# An antibody Fv against archaeal Rpo6

The target is Rpo6, a subunit of the archaeal DNA-directed RNA polymerase. Its site comprises a pair of strands, neighbouring helices and adjoining loops. All effects on binding described here, like the structures themselves, are computed predictions and not laboratory measurements.

Target sequence: MKIGPPWLTRFERARIIGIRALQISLGAPVLIQVSEELSDPITIAEKELELGLLPIIVVRWTPEGKIQEIPIKYLKLRPQL

Starting Fv: VH: QVQLVQSGAEVKKPGSSVKVSCKASGGTFSNLAISWVRQAPGQGLEWMGWIIPSVGTTNYAQKFQGRVIITADESSNTAYMELNSLKSEDTAVYYCAKDFYPREGESGITLPGLFGIWGQGTMVTVSS VL: DIVLTQTPLSLPVSLGDQASISCRSSQSLLLDPDNTALHWYLQKPGQSPKLLIYKASNRFSGVPDRFSGSGSGTDFTLKISRVEAEDLGVYFCSQSFNLFTVTFGAGTKLELK

Folding the sequences together gives this model.
């Protein structure tokens, strides 16, 4: 059973980036090469997500109480045109 | 209910390898992480790494990077932890643990590392 | 690495006592307002650890209401209102704040006087 769209929603994406950027700003290891052009925690988190490097699980609920745990690798990053 | 059943105790020589299995019974792993945690005799808990079995993504604690290999076989509902180049300080009980995902107050995003179900443990003794 | 410091390391009690165990983190564990990445486990003698409290204050299924967790971003407390014999064992706090470092406190042994 699938809950919600086959892509990462705007709200899910924002939450993932926010959490990851917080971790990075507090000294967590980064998953990509950083440089002078790529040192901002939010930008690093966005790049990590774009490259499919984040081992995060999205959990979705229905009002009826059904639950689905979705590794983000199974979700498209953007809606299809 | 899912239960985690681990392989039996092992006695190993220094320099060898060990591979411990962790089988889910009463259900499947789900899409959540399986972790390995060890406990030396009389000591505390030490996290070694996790795997998300459905996608094969792994993450290892830096202490074990290069010595540990965590794998999973979804068709058999079994995860494995292999520790290479064993030393006497690797003598410990090795636990597998499956993540728990809380329903209440959840934001829709979860991180691995909240261990809801634990295997019974596997004693690995490394001695010459 | 995030260091968790538990106090005391040993807590002798009589049955029926209130017990209080502290866990202090070297950094804040607050991921968002509803998500504090601090958890408590009990390991009874000869057994695997079992989850007691998750996200600082939520009791896991089947955990009696005499157990309660509280805390701020760095300072956390587990309380047992009336210790029973089945509560004896070693209590560990754990953090899951970072993707790449799960750490545990050293443990607090709850034992009879």
């Amino acid at each position: 059973m699938k809950i919600g769209p086959p892509w990462l929603t705007r709200f899910e994406r924002a939450r993932i980036i926010g959490i990851r950027a917080l971790q990075i700003s507090l000294g967590a290891p980064v998953l990509i090469q950083v440089s002078e052009e790529l040192s901002d925690p939010i930008t690093i988190a966005e790049k990590e997500l774009e490259l499919g490097l984040l081992p995060i699980i999205v959990v979705r609920w229905t009002p009826e109480g059904k639950i689905q745990e979705i590794p983000i690798k199974y979700l498209k990053l953007r809606p299809q045109l | 209910q899912v239960q985690l059943v681990q392989s039996g105790a092992e006695v190993k020589k220094p320099g060898s390898s060990v591979k411990v299995s962790c089988k889910a019974s009463g259900g499947t792993f789900s899409n959540l992480a399986i972790s390995w945690v060890r406990q030396a005799p009389g000591q505390g808990l030490e996290w070694m790494g996790w795997i998300i079995p459905s996608v094969g993504t792994t993450n290892y604690a830096q202490k074990f990077q290069g010595r540990v290999i965590i794998t999973a076989d979804e068709s058999s509902n079994t995860a494995y932890m292999e520790l290479n180049s064993l030393k006497s300080e690797d003598t410990a009980v090795y636990y597998c643990a499956k993540d728990f995902y809380p329903r209440e107050g959840e934001s829709g995003i979860t991180l691995p590392g909240l261990f809801g179900i634990w295997g019974q443990g596997t004693m690995v003794t490394v001695s010459s | 690495d995030i260091v968790l410091t538990q106090t005391p390391l040993s807590l002798p009690v009589s049955l029926g006592d209130q017990a209080s165990i502290s866990c202090r983190s070297s950094q804040s564990l607050l991921l968002d307002p509803d998500n504090t990445a601090l958890h408590w486990y009990l390991q009874k003698p000869g057994q695997s650890p079992k989850l007691l409290i998750y996200k600082a204050s939520n009791r896991f299924s089947g955990v009696p209401d005499r157990f309660s967790g509280s805390g701020s971003g760095t300072d956390f407390t587990l309380k047992i209102s009336r210790v029973e014999a089945e509560d004896l064992g070693v209590y560990f706090c754990s953090q899951s704040f970072n993707l790449f470092t799960v750490t545990f406190g050293a443990g607090t042994k709850l034992e009879l006087k």

Numbering is sequential along each chain and follows no antibody scheme. Each variant is built on the current lead, the best design so far, which is initially the starting Fv.

## Heavy-chain loops along the strands and adjoining helix

The first variant changes heavy-chain Y to R at position 101, in CDR-H3. Of the two, the current lead and this variant, neither is predicted to be the better binder. Tyrosine rests against target V59. Arginine keeps that contact and reaches target E69 without forming a salt bridge, while heavy-chain V55 loses target K73. Tyrosine stays.

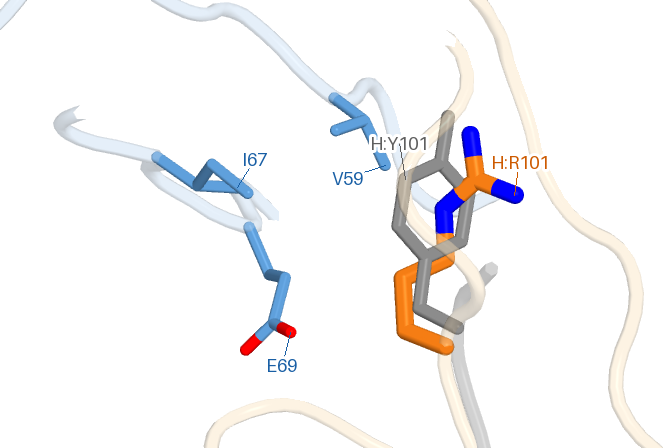
Heavy-chain Y to R at position 101 near target V59, I67 and E69, with the old side chain gray, the new one orange and target residues blue. Throughout, dashed lines are the polar contacts of just the one model drawn; a bond that most other predictions lack is treated as absent in the text.

In CDR-H2, a variant changes heavy-chain T to D at position 57. Against the current lead, it wins on predicted affinity. Threonine only grazes target P55 and K73, whereas aspartate forms a salt bridge with K73. Pairing a carboxylate with this lysine probably accounts for the gain, and the mutation is carried forward.

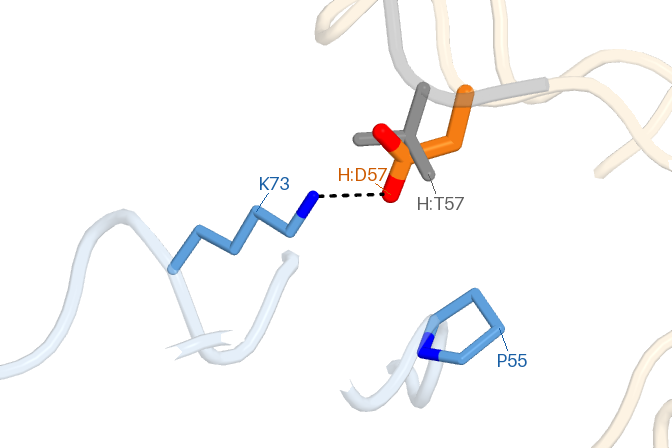
Heavy-chain T to D at position 57, with target P55 and K73.

A variant with heavy-chain R to V at position 103, in CDR-H3, is built from the new lead. It is modelled as neither stronger nor weaker. Arginine lies against target W61 in this lead. Valine meets target I67 instead, and heavy-chain Y101 also loses W61. The exchange appears to balance out and is not kept.

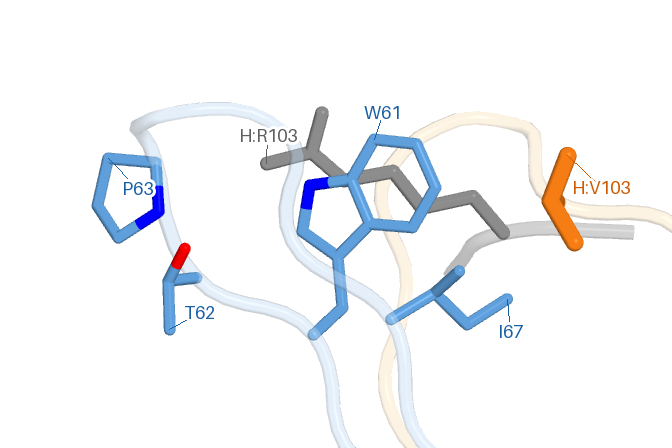
Heavy-chain R to V at position 103, with target W61, T62, P63 and I67.

Heavy-chain R to K at position 103 is evaluated next. This variant is predicted to bind about as strongly as the current lead. Lysine retains the charge but makes no lasting target contact, and heavy-chain Y101 again loses target W61. Arginine's own contact with W61 thus seems to contribute little. The lead is unchanged.

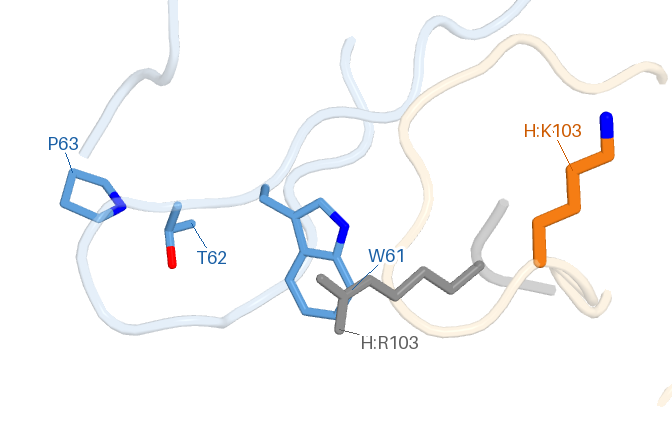
Heavy-chain R to K at position 103, with target W61, T62 and P63.

Another variant changes heavy-chain G to I at position 108. Between it and the current lead, the prediction favors neither. The main-chain hydrogen bond with target V59 persists, and isoleucine adds packing against target V59 and W61. Heavy-chain Y101 gains a hydrogen bond and packing with target E69, while heavy-chain T110 stops packing against target I57. The added contacts bring no clear benefit, and glycine stays.

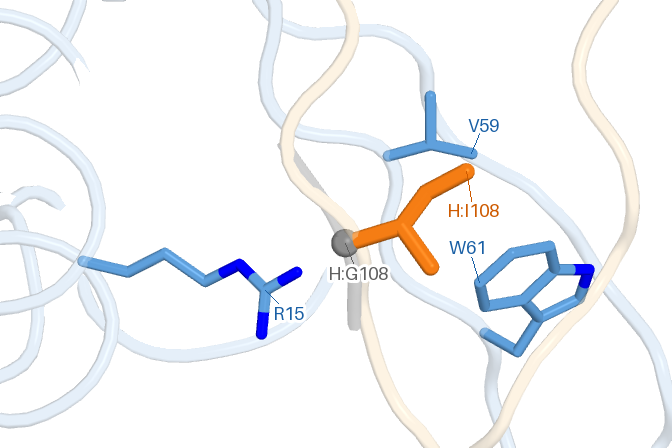
Heavy-chain G to I at position 108, with target R15, V59 and W61.

Back in CDR-H2, heavy-chain D to L at position 57 loses on computed affinity against the current lead. Leucine rests on target P55 but cannot form the salt bridge with target K73, and light-chain F97 loses target L22. Nonpolar contact here seems a poor substitute for the charge pair, so aspartate is retained.

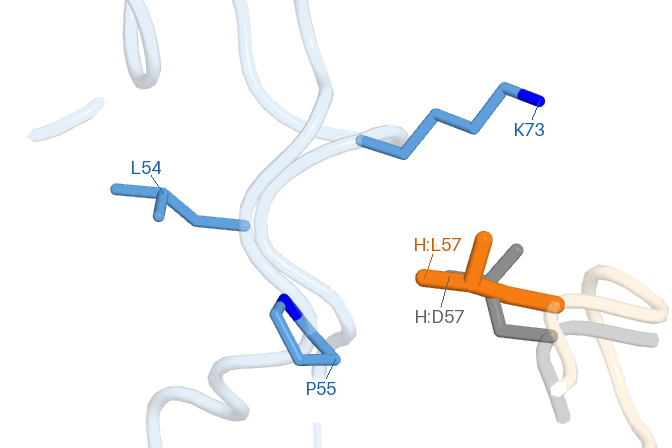
Heavy-chain D to L at position 57, with target L54, P55 and K73.

Built from the same lead, a variant with heavy-chain Y to N at position 101 is expected to be neither stronger nor weaker. Tyrosine here touches target V59 and W61. Asparagine keeps V59 and trades W61 for packing and a hydrogen bond with target E69. Heavy-chain R103 gains target I67 and the heavy-chain S107 backbone bonds to target R15, but the heavy-chain N31 backbone loses its bond to E69. These shifts may cancel, and the variant is set aside.

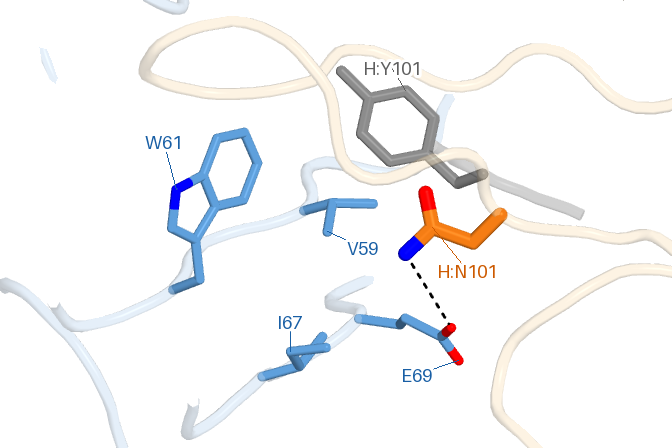
Heavy-chain Y to N at position 101, with target V59, W61, I67 and E69.

With heavy-chain Y to F at position 101, the Fv is predicted to bind about as strongly as the current lead. Both rings lie against target V59 and W61, suggesting that the hydroxyl is dispensable. Heavy-chain S30 gains a hydrogen bond to target E69, to no evident effect. The lead is unchanged.

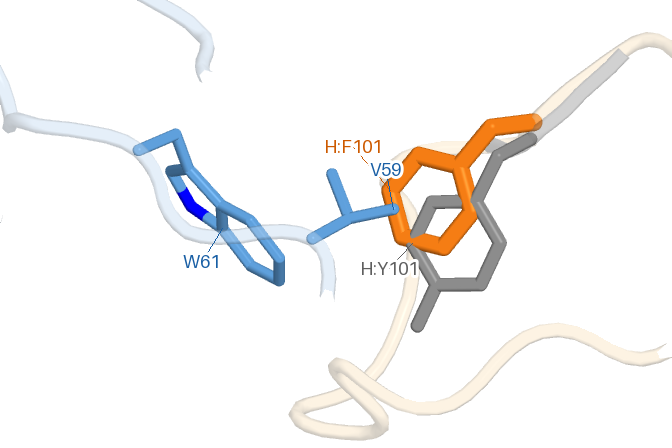
Heavy-chain Y to F at position 101, with target V59 and W61.

A double variant combines heavy-chain E to K at position 106 with S to N at position 107. Neither it nor the current lead emerges as the better predicted binder. Position 106 only brushes target W61 with either charge. Where serine skims the surface, asparagine meets target R60 and hydrogen-bonds to the W61 backbone. Possibly offsetting this, heavy-chain N31 loses its backbone bond to target E69 and heavy-chain Y101 loses W61. Neither mutation is kept.

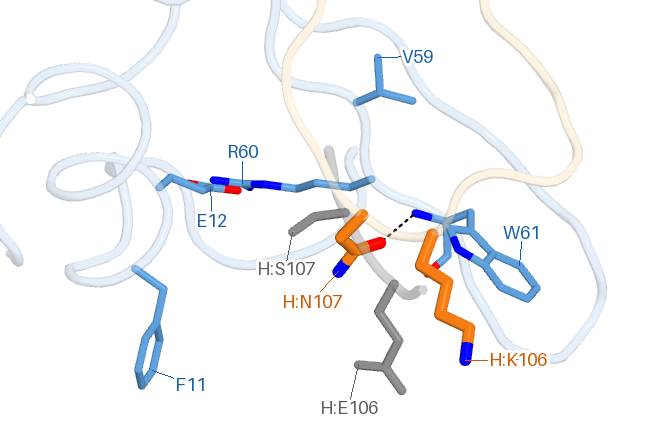
Heavy-chain E to K at position 106 and S to N at position 107, with target V59, R60 and W61.

Heavy-chain S to A at position 54 ties with the current lead on modelled affinity. The hydrogen bond to target Y74 comes from the binder's backbone, which probably explains why the hydroxyl can go. Alanine also sits against Y74, and heavy-chain S30 gains a bond to target E69. Serine stays.

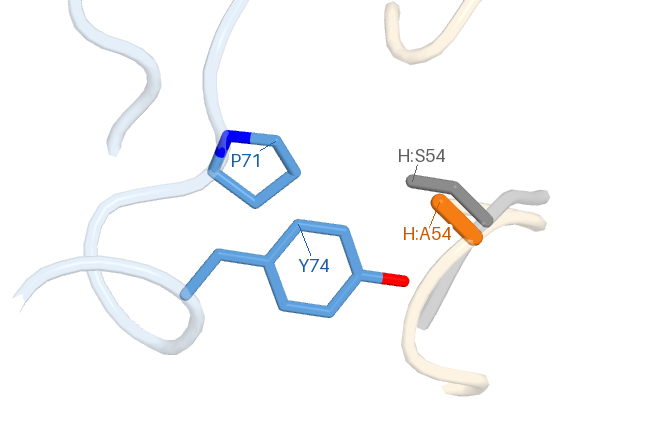
Heavy-chain S to A at position 54, with target P71 and Y74.

A variant built with heavy-chain V to T at position 55 and R to L at position 103 is predicted to be a stronger binder than the current lead. Threonine keeps valine's contacts with target P71 and Y74 and adds K73. Leucine spans target W61 and I67, where arginine meets only W61. A polar group may suit the lysine's surroundings, and leucine may fit the nonpolar patch, but neither mutation is tested alone. Both are carried forward.

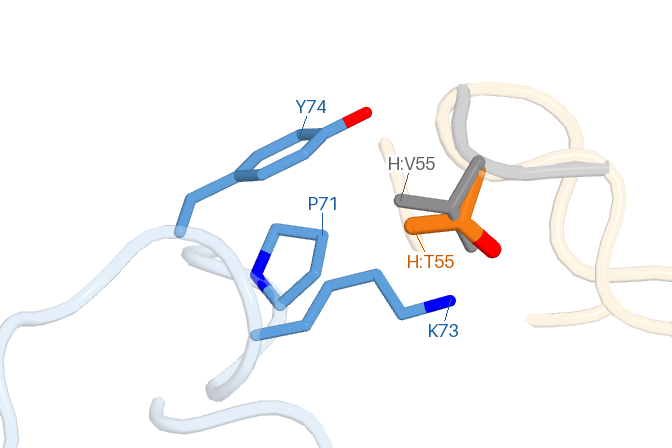
Heavy-chain V to T at position 55, with target P71, K73 and Y74.

## The CDR-H3 strand pairing and surrounding loops

Heavy-chain T to S at position 110 is evaluated on this lead. The variant is predicted to bind more strongly and becomes the current lead. Both residues form a main-chain hydrogen bond with target I57 and rest against it, so the contacts do not explain why removing a methyl group helps.

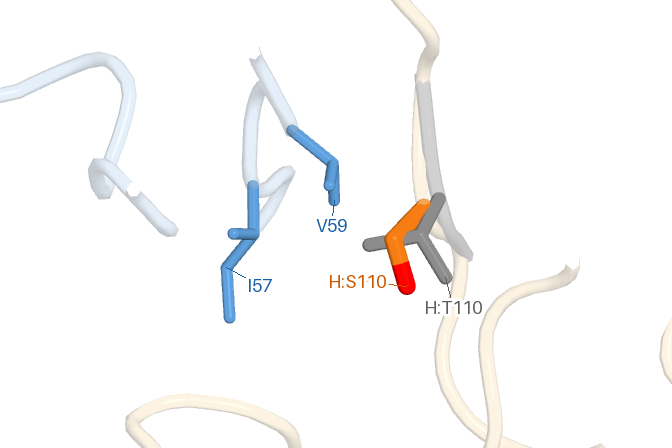
Heavy-chain T to S at position 110, with target I57 and V59.

The next variant changes heavy-chain G to T at position 108. Of the two, the current lead is the better predicted binder and is retained. Threonine preserves the main-chain bond with target V59 and adds contact with target W61. Bulk alone is an unlikely cause, since isoleucine is tolerated in an earlier lead. The hydroxyl may be poorly accommodated, or the intervening mutations may make glycine more important.

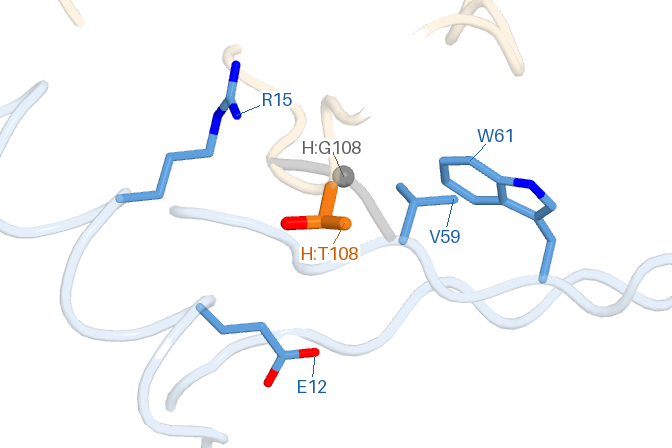
Heavy-chain G to T at position 108, with target E12, R15, V59 and W61.

Heavy-chain G to R at position 105 is paired with light-chain F to Y at position 97, in CDR-L3. Against the current lead, the variant loses on predicted affinity. Glycine's backbone bond to target W61 disappears, arginine finds no stable partner, and heavy-chain Y101 also loses W61. The light-chain tyrosine keeps phenylalanine's backbone bond to target Q23 and its packing with Q23 and L26, but loses L22. Either mutation could be responsible, and both are dropped.

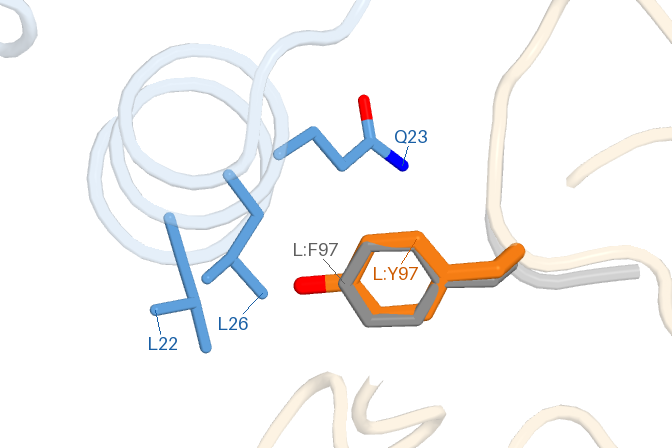
Light-chain F to Y at position 97, with target L22, Q23 and L26.

Built from the current lead, a variant with heavy-chain S to G at position 30, in CDR-H1, and G to T at position 108 is modelled as the weaker binder. Position 30 scarcely reaches target E69 in either form. Threonine again keeps the bond with target V59 and adds W61. Its result alone makes it the likelier cause, and neither mutation is kept.

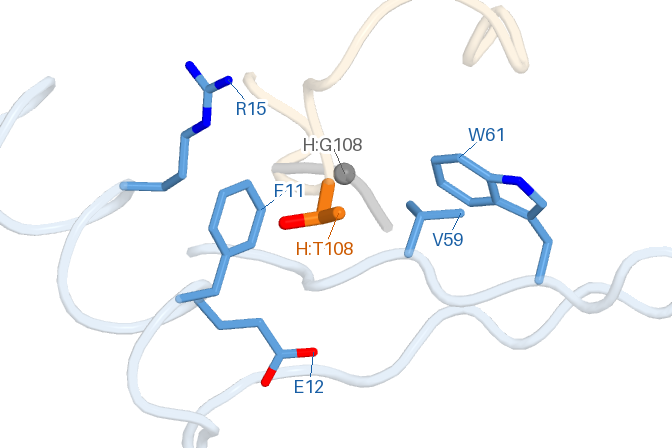
Heavy-chain G to T at position 108, with target F11, E12, R15, V59 and W61.

On evaluation, heavy-chain E to P at position 106 is expected to bind about as strongly as the current lead. Both residues make only glancing contact with target W61, consistent with a position that contributes little directly. Glutamate stays.

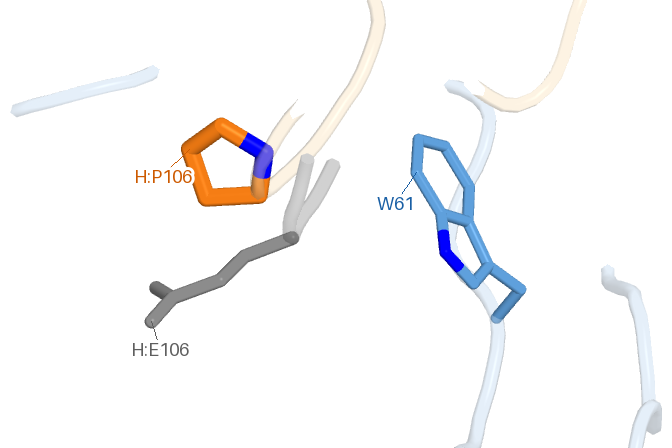
Heavy-chain E to P at position 106, with target W61.

## The whole interface

The best design carries four heavy-chain mutations: V to T at position 55, T to D at position 57, R to L at position 103 and T to S at position 110. It is predicted to bind far better than the starting Fv, with moderate confidence in the modelled interface.

Final Fv: VH: QVQLVQSGAEVKKPGSSVKVSCKASGGTFSNLAISWVRQAPGQGLEWMGWIIPSTGDTNYAQKFQGRVIITADESSNTAYMELNSLKSEDTAVYYCAKDFYPLEGESGISLPGLFGIWGQGTMVTVSS VL: DIVLTQTPLSLPVSLGDQASISCRSSQSLLLDPDNTALHWYLQKPGQSPKLLIYKASNRFSGVPDRFSGSGSGTDFTLKISRVEAEDLGVYFCSQSFNLFTVTFGAGTKLELK

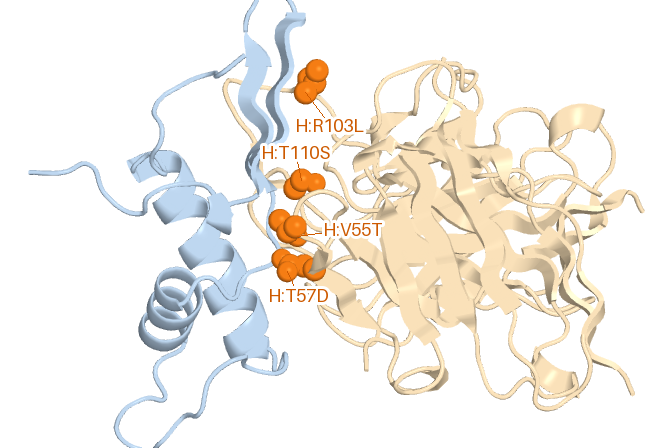
The final complex, with the target pale blue, the binder pale orange and side chains that differ from the start as orange spheres.

The predictions favor a CDR-H3 that pairs its backbone with target V59 and I57 through heavy-chain positions 108 and 110, with glycine sufficient at the former and serine preferred to threonine at the latter. They also favor aspartate at heavy-chain position 57, facing target K73. Threonine at heavy-chain position 55 and leucine at 103, over target W61 and I67, are supported as a pair.

Nonpolar side chains supply much of the remaining contact, though their roles are largely untested. Heavy-chain L32, W50, I52 and L111 and light-chain L99 cover target P55 to I57, while heavy-chain I109 and light-chain F97 and F100 meet the neighbouring helix. Light-chain D32 adds a salt bridge with target R15.

Heavy-chain positions 54, 101, 106 and 107 tolerate the substitutions tried, and extra contacts there bring no predicted gain. The predictions argue against leucine in place of heavy-chain D57, threonine at heavy-chain position 108, and the combination of heavy-chain R105 with light-chain Y97.